# Fitting a helical minibinder to a bacterial immunity protein

The surface covered by this binder was a largely helical patch of aromatic and other nonpolar side chains, bordered by acidic residues. It belonged to an immunity protein 43 domain-containing protein from Bacilli, and the binder was a three-helix design of 63 residues. All structures and binding outcomes described here were computed, and none was measured.

Target sequence: MKMEICFPPEHTYPFEIYGESKSIIEFSCYIDGAYTDAHEEFFCNWMESPEYYPIYSVAEIFDFQKAEYDELFKMQNIEFNYMKGSRKDTFFVKAIICSPQQFKEYYPYLHGNGSMLNLSLWSLKQDVFSLEEREYESPYPVKRTKKNRTRLVKLKWIANTPILTFTENSTMFWVGHDGDYITAFSNNEDFLTIESLQKIIPERVELVDGDYKWE

Starting binder: KMTEKQIKNFARIIVVAIIKKNGLPKSAFKDIMKEILELVELYSKGEITFSQLMSYVKKIRNQ

Backbone model:
Amino acid sequence: MKMEICFPPEHTYPFEIYGESKSIIEFSCYIDGAYTDAHEEFFCNWMESPEYYPIYSVAEIFDFQKAEYDELFKMQNIEFNYMKGSRKDTFFVKAIICSPQQFKEYYPYLHGNGSMLNLSLWSLKQDVFSLEEREYESPYPVKRTKKNRTRLVKLKWIANTPILTFTENSTMFWVGHDGDYITAFSNNEDFLTIESLQKIIPERVELVDGDYKWE
Amino acid sequence: KMTEKQIKNFARIIVVAIIKKNGLPKSAFKDIMKEILELVELYSKGEITFSQLMSYVKKIRNQ
Repeated sequence: MKMEICFPPEHTYPFEIYGESKSIIEFSCYIDGAYTDAHEEFFCNWMESPEYYPIYSVAEIFDFQKAEYDELFKMQNIEFNYMKGSRKDTFFVKAIICSPQQFKEYYPYLHGNGSMLNLSLWSLKQDVFSLEEREYESPYPVKRTKKNRTRLVKLKWIANTPILTFTENSTMFWVGHDGDYITAFSNNEDFLTIESLQKIIPERVELVDGDYKWE
Repeated sequence: KMTEKQIKNFARIIVVAIIKKNGLPKSAFKDIMKEILELVELYSKGEITFSQLMSYVKKIRNQ
């Protein structure tokens, strides 16, 4: 099986990371420019390693999805809890994945949810996720009419902001780029090069330097 | 179960993402919306799961 990866240049993410991340690796969900489900098999086989458990996952989901997620978690005996989302109609859900079977059942939901531009991530052995309420302000004033007067005002709002905190051995996977990539953030030395990474991924997988990009 | 408004809004989000990702003209909205609405209605009825819905959407995005 082939898996296309790259070590991307620095760019902006929808979360803040505190602590040191030594490497960032994008794993493509595309092979030779075509989307396939091969990434599901790859990550599910990779997460068969018992030393990665428990896996801590976070997804932001729409309120209408809650019942389906509740049923999945209960049927699979997955521990979970909800927090207020970043938007009025969403929740953050934390789920603690304790086995490869649980990961296999949940991964399609994590990837599908990330494909909707909602946060979807999982971390190995360690919960790196927290929320911090922050005040935001529009970059430019907008026109606002009140009592027949028009003014330029900056809009302000409060939102729960994802915070990721890395310690001495942290690895986290994020479903990024509309679900086109799974991005790994790690300070583990096995994630520094293709050669080191090849030692910890499933057997019979060839890592190739891909140049698959979406803009 | 999703309301009619939720179905339309969810479908619209998906269609806009498809159009933007593939660089399609705005005129493509109507035809894509018709197809995505049918899928979201199946999802709303519980006939397909969220993961099945997104699998089909991703195949459309690749065209």

In the starting model, binder Phe10, Ile14, Phe50 and Met54 gathered around target Met116, while binder Met2, Phe10 and Tyr43 met target Phe64. At one edge, binder Lys21 and Arg61 faced a target loop carrying Asp178 and Asp180. Each step made one mutation in the running best and was judged against it.

## The acidic loop and the Phe64 patch

Step 1, K21R, left predicted binding about the same. Binder Lys21 had formed salt bridges with target Asp178 and Asp180; arginine kept the Asp180 pairing and hydrogen-bonded to target Tyr30. Either positive side chain seemed to suit this edge, and lysine stayed.

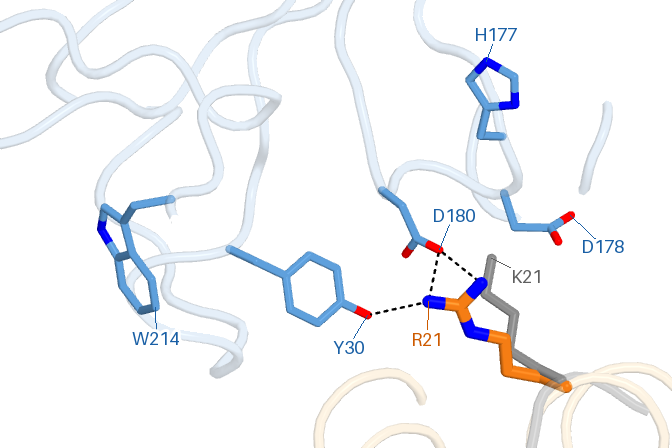
K21R is shown with the old side chain in gray, the new one in orange, and target residues including Tyr30, Asp178 and Asp180 in blue. Here and below, any dashes link polar atoms that lie close in one sampled model; only those that persist from model to model count as bonds in the text.

Step 2, Y43F, gave a poorer predicted binder and was discarded. Binder Tyr43 had rested against target Phe64 and hydrogen-bonded to Glu68. Phenylalanine could not be placed reliably, but it lacks only the hydroxyl, which suggested that the bond to Glu68 mattered.

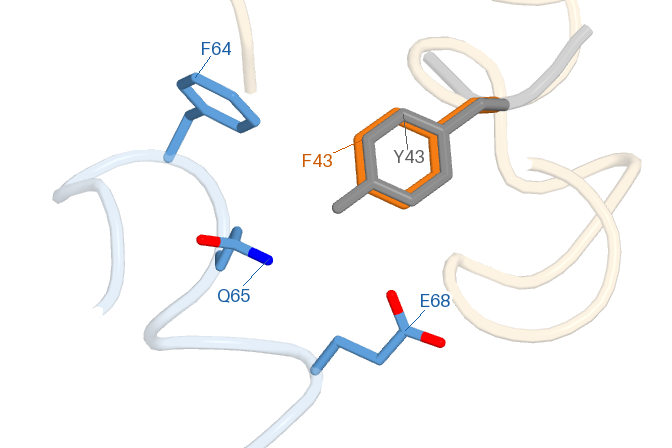
Y43F is shown beside target Phe64, Gln65 and Glu68.

In step 3, R61Y scored about level with the running best. Binder Arg61 had made a salt bridge with target Asp180 and a hydrogen bond to the backbone of Asp178. The tyrosine's position was uncertain, so the contacts did not explain this tolerance. Arginine was retained.

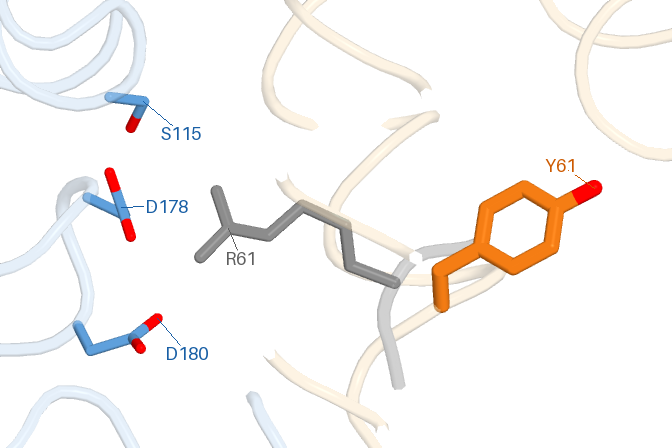
R61Y appears with target Ser115, Asp178 and Asp180.

## Helix 3 and the polar rim

Step 4, S55R, produced a predicted gain and became the running best. Binder Ser55 had made no lasting contact with the target, whereas arginine formed a salt bridge with target Glu40. Its length and positive charge probably let helix 3 use acidic surface beyond the reach of serine.

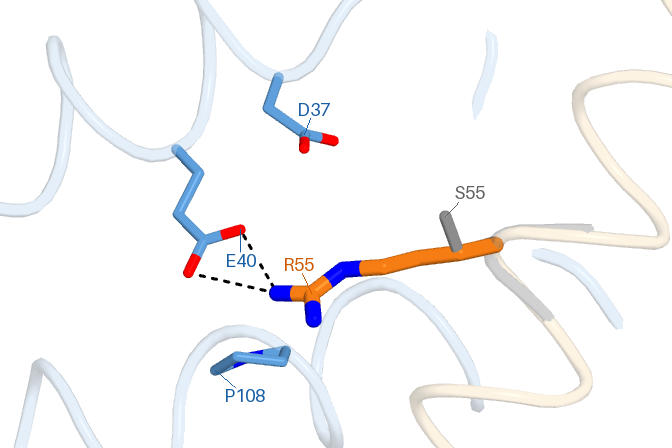
S55R is drawn with target Asp37, Glu40 and Pro108.

With K58F, in step 5, the design was predicted to bind more tightly, and the mutation was carried forward. Binder Lys58 had lain against target Tyr35 and His111, hydrogen-bonding to His111 and Ser115. Phenylalanine gave up those bonds and settled against target Tyr30 and His111. A rigid ring among aromatic neighbors was apparently worth more than the polar contacts of a flexible chain.

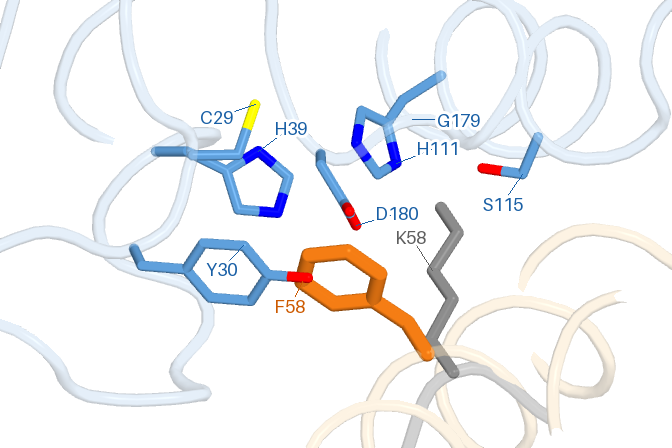
K58F appears among target residues including Tyr30, His111 and Ser115.

Step 6, K21E, was disfavored by the calculation and dropped. The salt bridge from binder Lys21 to target Asp180 gave way to a carboxylate near Asp178 and Asp180. Since arginine had been tolerated here, repulsion between like charges was the likely cause.

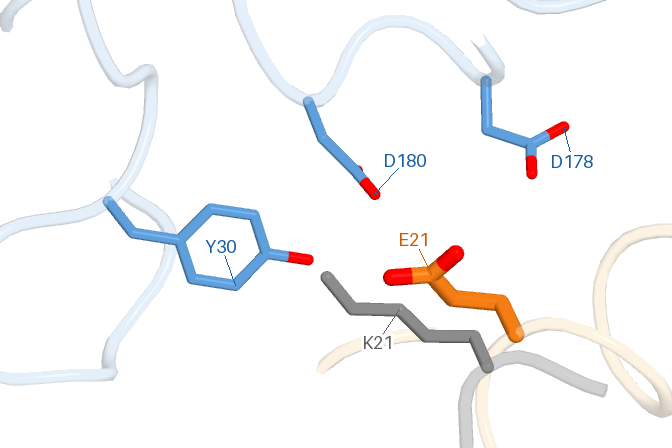
K21E is shown near target Tyr30, Asp178 and Asp180.

## Around target Glu68 and Tyr109

In step 7, F50H scored below the running best and was set aside. Binder Phe50 had nestled against target Tyr109, Gly112, Asn113 and Met116. Histidine kept the backbone hydrogen bond to target Glu68 and added bonds to Gln65 and the Asn113 backbone, but lost Met116. Elsewhere, binder Phe58 gained contact with target Gly179, and binder Arg55 left target Pro108. The new polar bonds seemingly could not replace nonpolar packing.

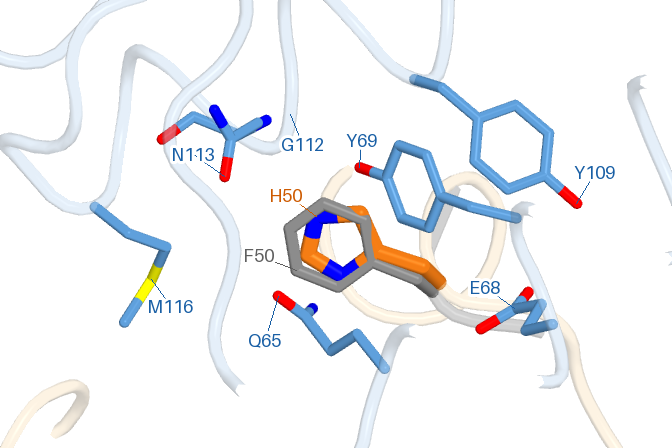
F50H is drawn with target residues including Gln65, Glu68, Asn113 and Met116.

Step 8, F50I, brought a predicted loss, so phenylalanine stayed. Isoleucine touched target Glu68, Tyr109 and Met116 but missed Gly112 and Asn113. Binder Ile13 and Ile14 also lost target Met116, although binder Tyr43 gained packing against Glu68. Taken with histidine, this suggested that the site required both the greasiness and the broad, flat shape of a phenyl ring.

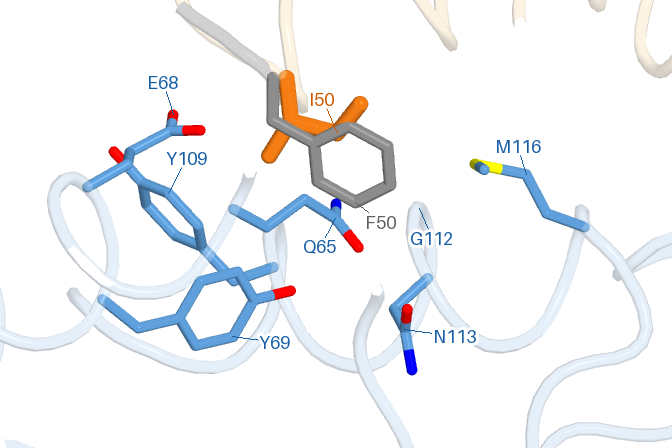
F50I appears with target residues including Glu68, Tyr109, Gly112 and Met116.

Step 9, Y43K, was predicted to bind far more weakly and was rejected. Lysine had no dependable placement to compare with the tyrosine's contacts to target Phe64 and Glu68. A positive charge might have seemed a match for Glu68, but the two replacements at this position implied that ring and hydroxyl both contributed.

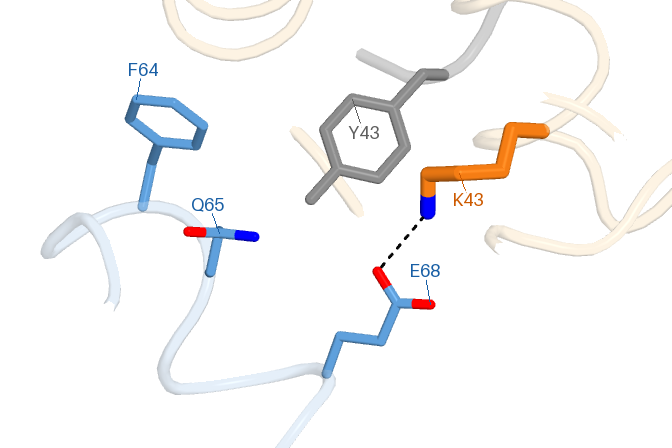
Y43K is shown alongside target Phe64, Gln65 and Glu68.

In step 10, S51P gave a large predicted gain and joined the running best. Proline touched target Pro108 and Tyr109, just as binder Ser51 had, while binder Arg55 lost contact with Pro108. These contacts alone did not explain the gain. Proline restricts the backbone and is often accommodated in a helix's first turn, so it may have steadied the start of helix 3 while offering a less polar surface.

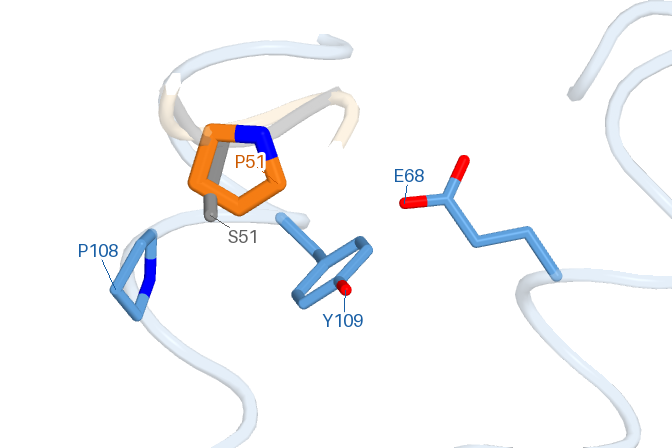
S51P is drawn beside target Glu68, Pro108 and Tyr109.

## Helix 1 and the neighboring loops

Step 11, K20R, made no appreciable difference to the prediction and was not kept. Neither side chain at this helix 1 position engaged the target consistently, so the conservative exchange probably had little to alter.

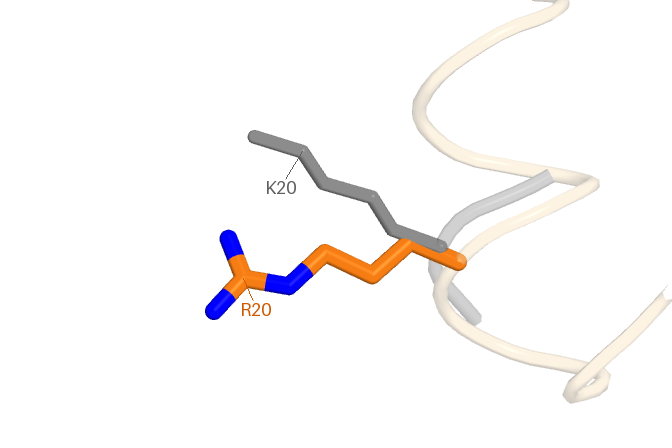
K20R is shown with no target residue near enough to be drawn.

Step 12, A17L, scored about the same as the running best, and alanine remained. Binder Ala17 had lacked a stable contact, whereas leucine reached target Met116 and Leu117. Added nonpolar contact thus did not guarantee tighter predicted binding.

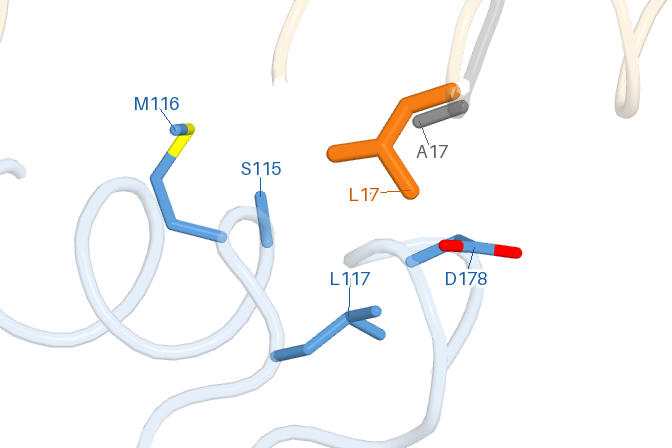
A17L appears with target Ser115, Met116, Leu117 and Asp178.

In step 13, I13M was neither favored nor disfavored, so isoleucine stayed. Methionine preserved the contact of binder Ile13 with target Met116 and extended to Phe62. The cost of ordering a more flexible chain may have offset the extra reach.

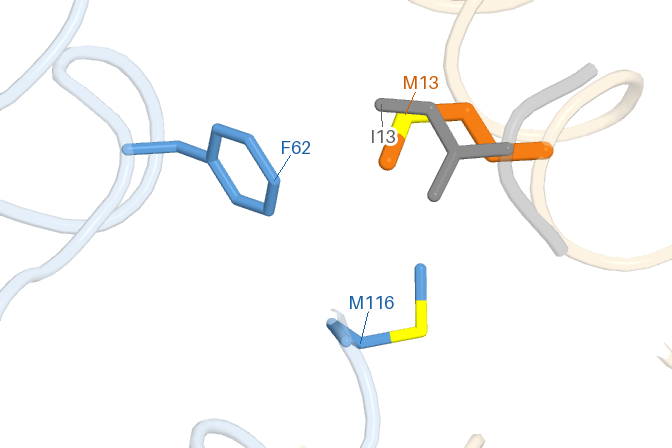
I13M is drawn with target Phe62 and Met116.

Step 14, T49N, left the prediction essentially unchanged and was not adopted. From the loop before helix 3, both polar side chains only grazed target Glu68 and Tyr109, consistent with a minor role.

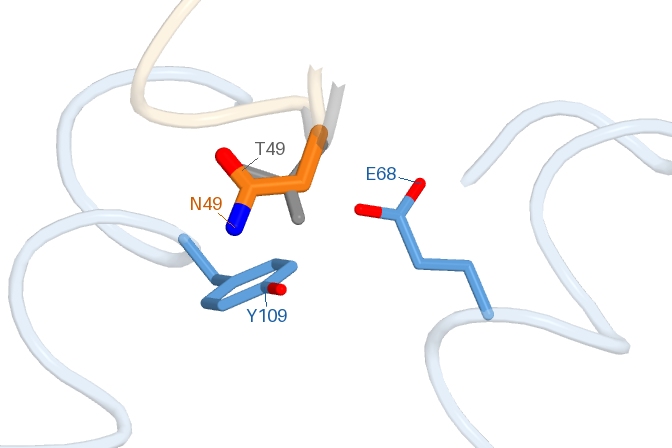
T49N is shown near target Glu68 and Tyr109.

Step 15, Q6F, made a poorer predicted binder and was discarded. Binder Gln6 had hydrogen-bonded to target Asp63 and leaned against Phe64. Phenylalanine did neither and merely brushed target Asp89, so a useful polar contact was apparently lost without any packing in return.

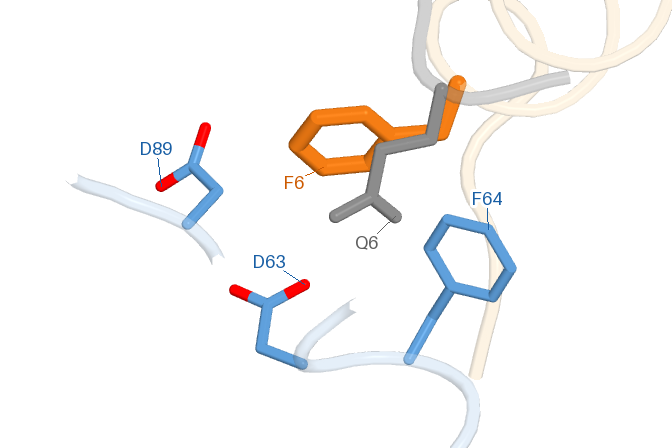
Q6F appears beside target Asp63, Phe64 and Asp89.

In step 16, M2R caused a predicted loss, and methionine was retained. Arginine still touched target Phe64, but binder Tyr43 no longer did. Farther away, binder Lys21 and Phe58 gained contacts with target Tyr30 and Gly179, respectively. The charged side chain may have disturbed the nonpolar cluster around Phe64.

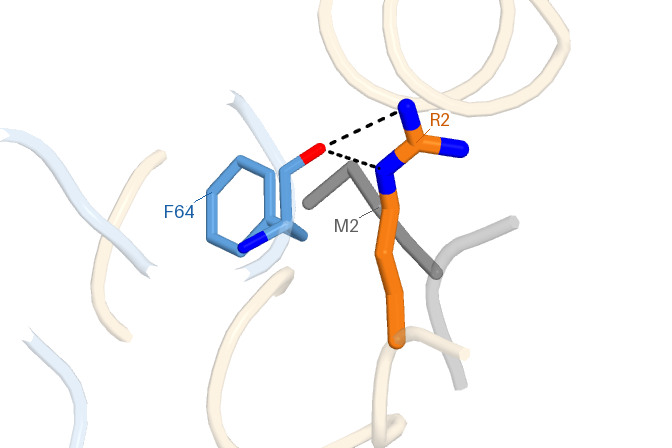
M2R is drawn with target Phe64.

## The interface as a whole

The best design carried S51P+S55R+K58F and was predicted to bind far more tightly than the start, with a confidently modelled interface.

Final binder: KMTEKQIKNFARIIVVAIIKKNGLPKSAFKDIMKEILELVELYSKGEITFPQLMRYVFKIRNQ

In this model, binder Arg55 paired with target Asp37 instead of Glu40, and binder Phe58 lay against target Tyr35, His111 and Ser115. Their exact partners were therefore less certain than their general surroundings.

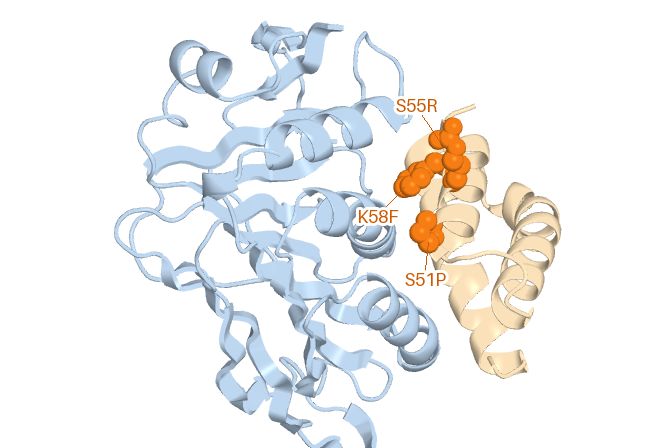
The whole final complex is shown with the target in pale blue, the binder in pale orange, and the side chains changed by S51P+S55R+K58F as orange spheres.

The predictions favored a nonpolar center, with binder Phe10, Ile13, Ile14, Phe50 and Met54 around target Met116, and a phenyl ring at position 50 in particular. The target's Phe64 patch was best served by binder Met2, with Gln6 and Tyr43 supplying hydrogen bonds to the adjacent acids. Along helix 3, the calculation preferred proline at 51, a long positive side chain at 55 and an aromatic ring at 58. Facing the acidic loop, binder position 21 accepted lysine or arginine.

The mutations tried at binder positions 13, 17, 20, 49 and 61 offered no predicted advantage. The changes to avoid, by these predictions, were a negative charge at 21, a polar ring or branched chain at 50, removal of the hydroxyl or ring at 43, phenylalanine at 6 and arginine at 2.